# Designing a minibinder for a CRM domain-containing protein

The target is a CRM domain-containing protein from Fusobacteriota.

Target sequence: MKLNSKQRDFLRKEAHDLDPIVRIGKDGMSHNLVESFLQAIESRELIKVKILQNSEVDKKEVAFELAEKTGSELVGIIGKTLIFYKENKDNPVVSEVLKKI

Starting binder sequence: MSLREALERFLERASQKELERAYRAFRRFAERQGLIPAEEEEEYDYYPAEELREKMEEMLDILEAALAQ

This is the structural model for those sequences.
């Protein structure tokens, strides 16, 4: 489902209070990163990913690649933090409210 | 050509980078004029092109409404 501007604003606001639970370090994109991401986002629908200071990845490139590989939506980039959304129809958390916007 | 027509033509043709630059300029102008509230949060480094188009059209709606008063 395509997210409109108001829905994206809502997701970014909701993400303010979240702690990043997935991290990108020296190894950059990896199978382990993708697996950790999918595990985290499945139960939460909305997560933050932190690019650690020891990582030399390009933040836009890694964000787009990660979204593509995981089937998630890139909601925002701010500093070293990436924000992603993926609807889980079996266990909706944020998506129920999001669809009403 | 009206302002709205000029904006729509720009939005149709603009690259991602052009949309980002235009959006930031337009938002800052609108905030300085008191047309939209100043944001307390940091600007995001990425918005999809489609979202940028929607946001700029919304700001133009606000401007046109203010001018009609």
């Amino acid at each position: 489902m395509k997210l409109n501007s108001k829905q994206r604003d809502f997701l970014r606001k909701e993400a303010h209070d979240l702690d990043p639970i997935v991290r990108i370090g020296k190894d950059g994109m990896s199978h382990n990163l993708v697996e950790s991401f999918l595990q985290a986002i499945e139960s939460r629908e909305l997560i933050k990913v932190k690019i650690l200071q020891n990582s030399e990845v390009d933040k836009k490139e890694v964000a787009f690649e990660l979204a593509e590989k995981t089937g998630s939506e890139l909601v925002g980039i701010i500093g070293k933090t990436l924000i992603f959304y993926k609807e889980n129809k079996d266990n909706p958390v944020v998506s129920e409210v999001l669809k009403k916007i | 050509m009206s302002l709205r027509e000029a904006l729509e033509r720009f939005l149709e043709r603009a690259s991602q980078k052009e949309l980002e630059r235009a959006y930031r300029a337009f938002r800052r102008f609108a905030e300085r004029q008191g047309l939209i509230p100043a944001e307390e949060e940091e600007e995001y480094d990425y918005y999809p092109a489609e979202e940028l188009r929607e946001k700029m059209e919304e700001m133009l709606d606000i401007l046109e409404a203010a001018l009609a008063q």

All structures and outcomes described here are computed predictions rather than laboratory measurements.

## The start of the binder's third helix

Step 1 makes three mutations in the binder: Y47W, E50Q and E51H. Once they are introduced, predicted binding weakens. Originally, loop residue Y47 rests against the target's R12, while E50 and E51 in helix 3 form salt bridges with the target's K2 and R12, respectively. The variant cannot be placed reliably on the target. Losing acids beside a basic surface may hurt, but so may the bulkier tryptophan. The starting sequence remains the working design.

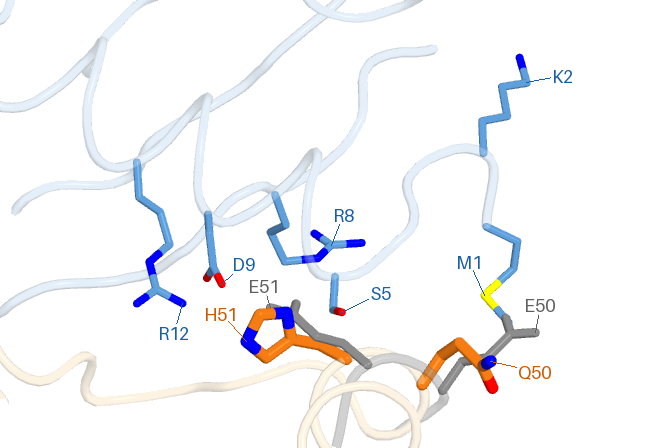
E51H and E50Q near target K2, S5, R8, D9 and R12, with old side chains in gray, new ones in orange and target residues in blue. Each close-up shows one of several predicted models, with close polar atoms joined by dashes; the discussion ignores those that don't recur across predictions.

Step 2 tries E51D, which is predicted to make a far better binder than the working design. The glutamate pairs with the target's R12 but lies near its negatively charged D9. Aspartate, shorter by a methylene group, avoids that neighbor, forms salt bridges with target R8 and R12, and hydrogen-bonds to target S5. The shorter reach probably positions the charge better. The binder's Y44 also gains contacts, including a hydrogen bond to the backbone of target R12. E51D is carried forward.

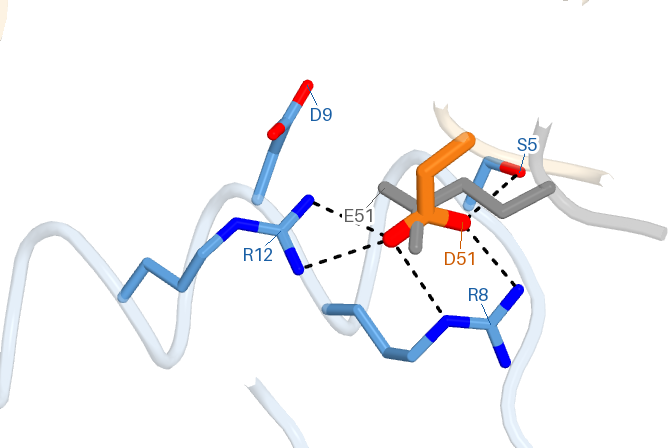
E51D among target S5, R8, D9 and R12.

## The binder's loop and second helix

In step 3, the variant with L3E, Y47I and D61S is expected to engage the target about as strongly as the working design. Binder positions 3 and 61 make no lasting target contact before or after. Isoleucine takes over the tyrosine's packing against target R12, while the binder's D45 gains contacts and Y44 loses some, perhaps an even trade. None of the mutations is kept.

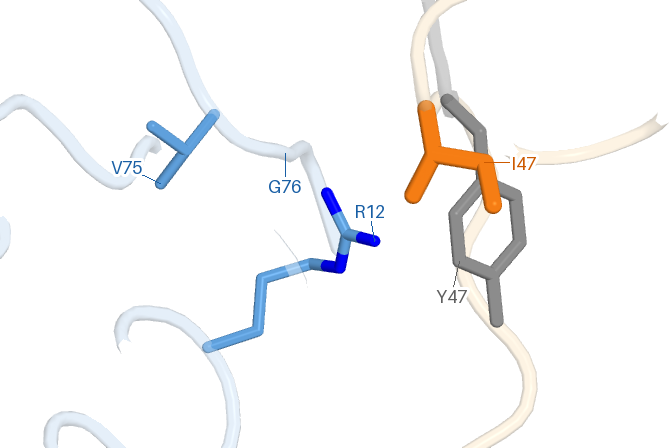
Y47I beside target R12, V75 and G76.

Step 4 introduces E20L in helix 2, and modelled binding becomes neither appreciably tighter nor weaker. Leucine gives up a salt bridge with target K60 and forms no stable contact in its place. The bridge therefore seems dispensable, as ion pairs competing with water often are. The working design keeps E20.

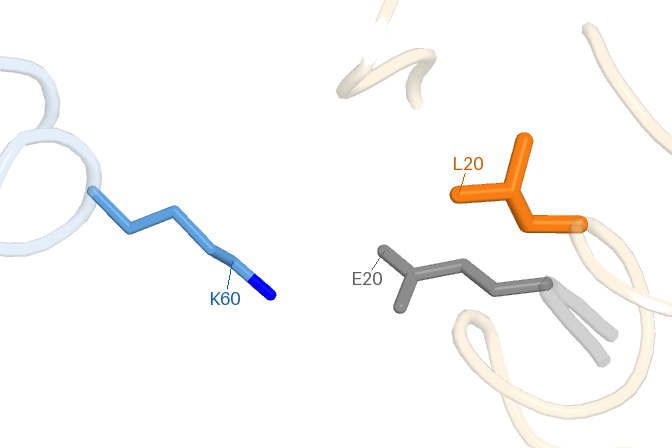
E20L and target K60.

In step 5, the loop mutations Y44D, Y46I and P48L are predicted to leave a far poorer binder. In the working design, Y44 lies against target R12, G76, I77, I78 and I83; Y46 covers a patch including target F64, L74 and I77; and P48 touches target R8. The variant has no dependable bound structure and is dropped. Removing aromatic rings from largely nonpolar surfaces is a plausible cause, although losing proline's rigidity could also contribute.

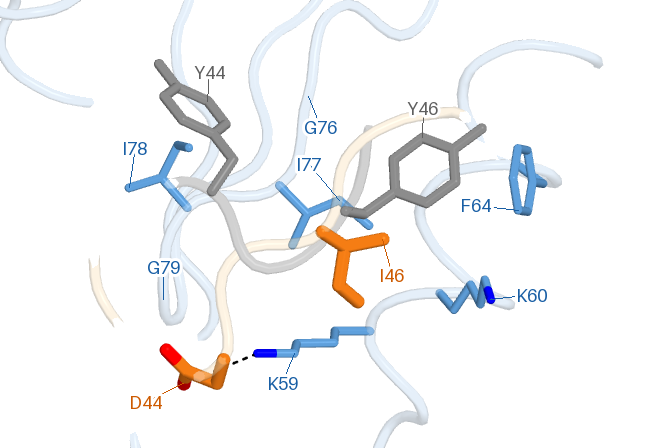
Y46I and Y44D near target F64, G76, I77 and I78.

In step 6, the variant with E40T and Y47I is computed to bind about as strongly as the working design. Neither residue at loop position 40 holds on to the target. I47 again packs against target R12, and contacts again shift from the binder's Y44 toward D45. The working design is unchanged.

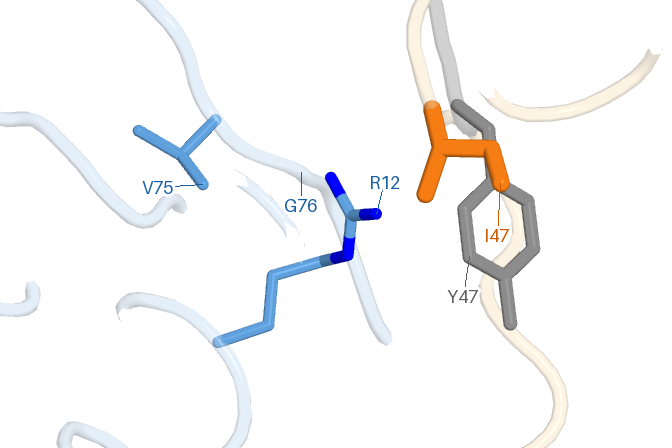
Y47I with target R12, V75 and G76.

Step 7 combines E20L, E42P and E54Q, and predicted binding becomes weaker. Binder positions 20 and 54 lose their salt bridges to target K60 and K6, respectively. P42 preserves packing against target H16 and I78 but loses the glutamate's hydrogen bond to that histidine. Since E20L alone is tolerated, the cost may come from the other mutations or from accumulated polar losses. All three are set aside.

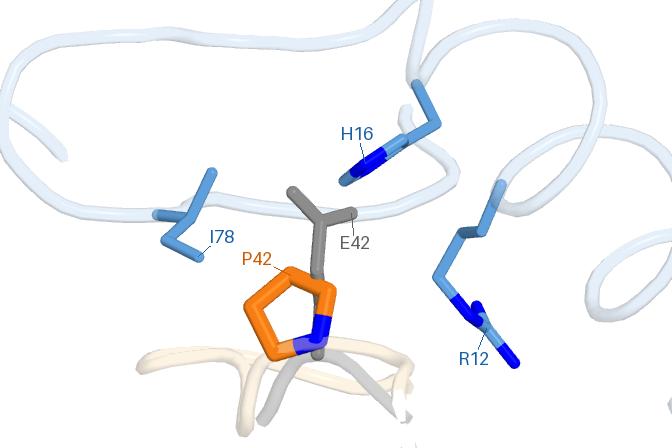
E42P near target R12, H16 and I78.

In step 8, A22G, E42P and Y47I are predicted to give a better binder than the working design. Position 22 in helix 2 has no persistent target contact either way. P42 still touches target I78 but, unlike the glutamate, not H16, and I47 keeps the packing against target R12. These contacts do not explain the gain; proline and branched isoleucine may favor a suitable loop shape. All three mutations are carried forward.

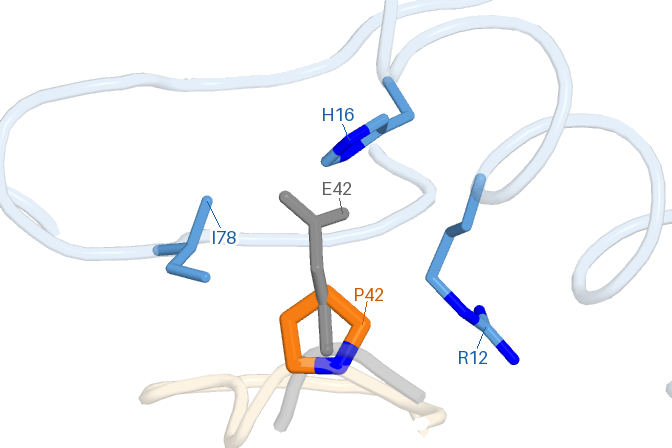
E42P alongside target R12, H16 and I78.

## Around the target's K6, R8 and R12

In step 9, the variant with R13T, P42E and D51E is expected to engage the target far less strongly than the working design. Beforehand, binder R13 has no stable target contact, P42 touches target I78, and D51 holds target S5, R8 and R12. No reliable bound arrangement emerges afterward. Step 2 makes D51E the leading suspect, though it is not isolated here. The variant is dropped.

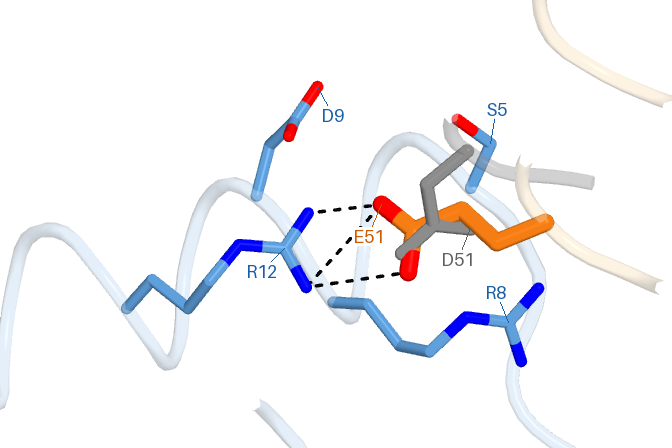
D51E among target S5, R8, D9 and R12.

Once E58D is introduced in step 10, predicted affinity stays about the same. E58, in the binder's helix 3, forms a salt bridge with target K6, which the shorter aspartate only grazes. This ion pair apparently contributes little, and shortening an acid is no general recipe. E58D is not kept.

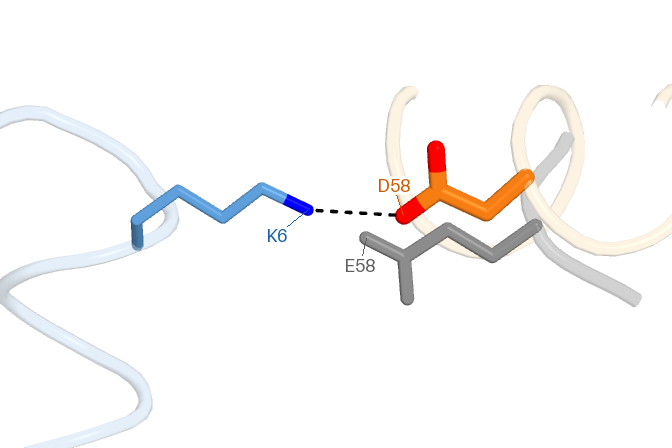
E58D and target K6.

In step 11, I47Y alone is predicted to leave a poorer binder, so I47 stays. Both side chains lie against target R12. With tyrosine, the binder's D45 loses packing against target K59, although Y44 regains contacts. Isoleucine is thus favored in this design. Because Y47I brings no evident gain in steps 3 and 6, its benefit may depend on the binder's P42 or G22.

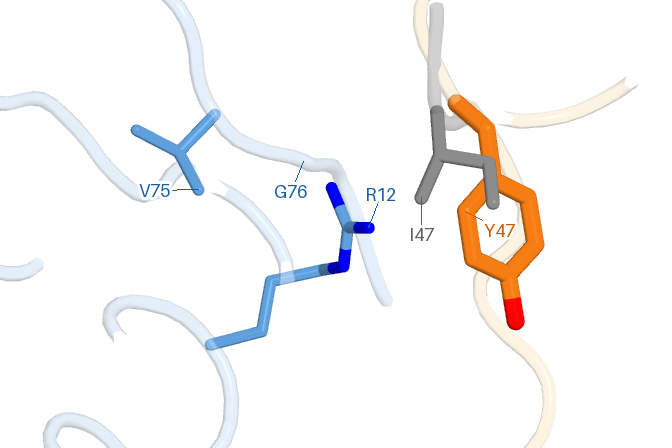
I47Y beside target R12, V75 and G76.

In step 12, the variant with E43D, I47Y and D51E is modelled as binding far less strongly than the working design, and is discarded. Binder position 43 only brushes target I78 either way. E51 keeps the salt bridges to target R8 and R12, but loses the hydrogen bond to target S5 and approaches D9. The binder's Y46 also loses its backbone hydrogen bond to target I77. The blame cannot be divided, but pairing with the arginines appears insufficient by itself.

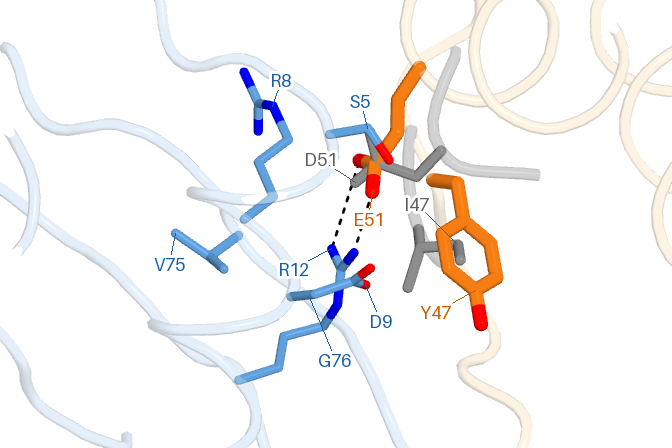
D51E and I47Y near target S5, R8, D9, R12, V75 and G76.

## The target's K60 and the binder's loop and flanking helices

With E20R introduced in step 13, predicted binding becomes far weaker. The salt bridge to target K60 disappears, and arginine finds no lasting partner. Leucine loses the same bridge harmlessly in step 4, so that loss is an inadequate explanation. Longer-range repulsion from the target's lysine is plausible, though the contacts do not show it. E20 stays.

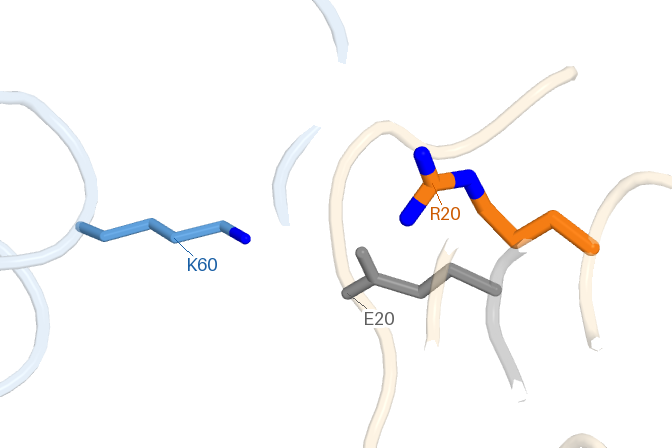
E20R and target K60.

In step 14, E43Y and E58W are predicted to improve on the working design. Y43 skims target I78, as the glutamate does, while W58 gives up the salt bridge to target K6 without a stable replacement. Direct contacts do not account for the improvement, and neither mutation can be credited alone. Both are carried forward.

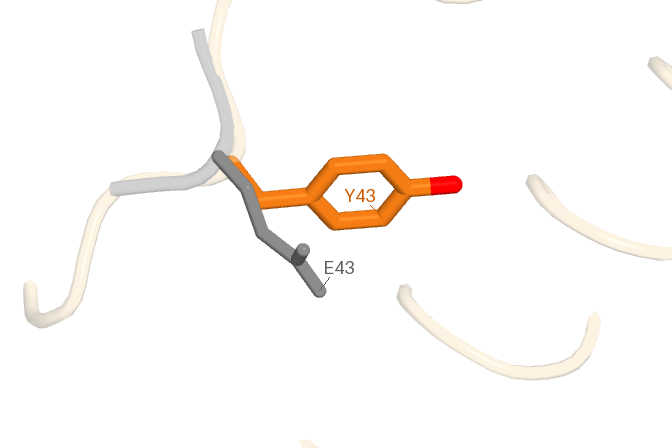
E43Y, with no target residue near enough to be drawn.

In step 15, the I47R variant is expected to engage the target less strongly than the working design. Arginine's long side chain still packs against target R12, but places a positive charge beside it. Repulsion is the likely cost, and I47 is retained.

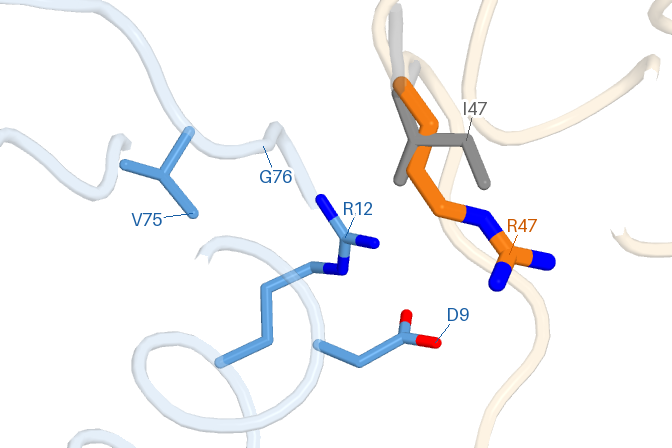
I47R near target D9, R12, V75 and G76.

Step 16 introduces E20L, D51E and L60M, and computed binding becomes far weaker. L20 loses the bridge to target K60, while binder position 60 remains without a stable target contact. E51 loses the hydrogen bond to target S5 and the salt bridge to R8, and again sits near target D9. The longer acid is the probable cause, since every variant restoring it fares much worse. None of these mutations is kept.

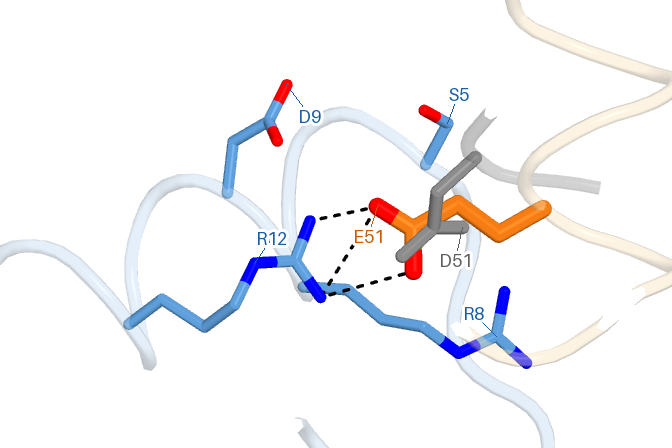
D51E with target S5, R8, D9 and R12.

## The whole interface

The best design overall comes from step 14 and carries A22G, E42P, E43Y, Y47I, E51D and E58W. It is predicted to bind far better than the start, with a confidently modelled interface.

Final binder sequence: MSLREALERFLERASQKELERGYRAFRRFAERQGLIPAEEEPYYDYIPAEDLREKMEWMLDILEAALAQ

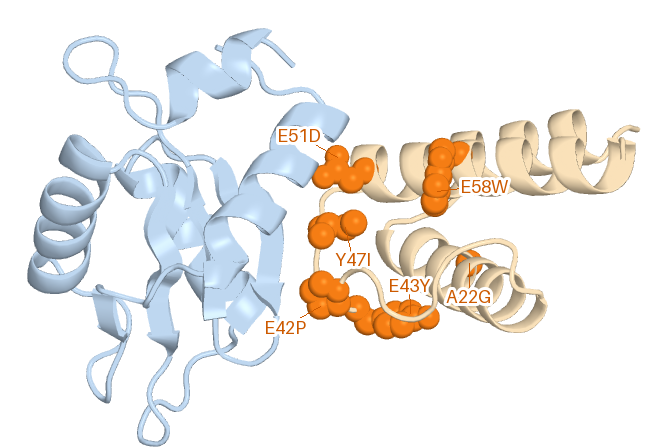
The final complex, with the target in pale blue, the binder in pale orange and side chains that differ from the start as orange spheres.

The predictions most clearly favor a short acid at binder position 51, where aspartate reaches target S5, R8 and R12 while avoiding D9. They also favor preserving the loop's core: Y44 against target R12 and I78, Y46 against target F64, L74 and I77, and P48 against target R8, although these three are tested only together. The binder's D45, never mutated, pairs with target K59 and joins Y46 in backbone hydrogen bonding to target I77.

At binder position 47, compact, uncharged isoleucine is preferred, at least alongside G22 and P42. Y43 and W58 are favored as a pair for unclear reasons, and position 20 accepts glutamate or leucine. The predictions argue against arginine at binder positions 20 and 47, which face positive target residues, against replacing Y44, Y46 and P48 together, and against lengthening D51 to glutamate.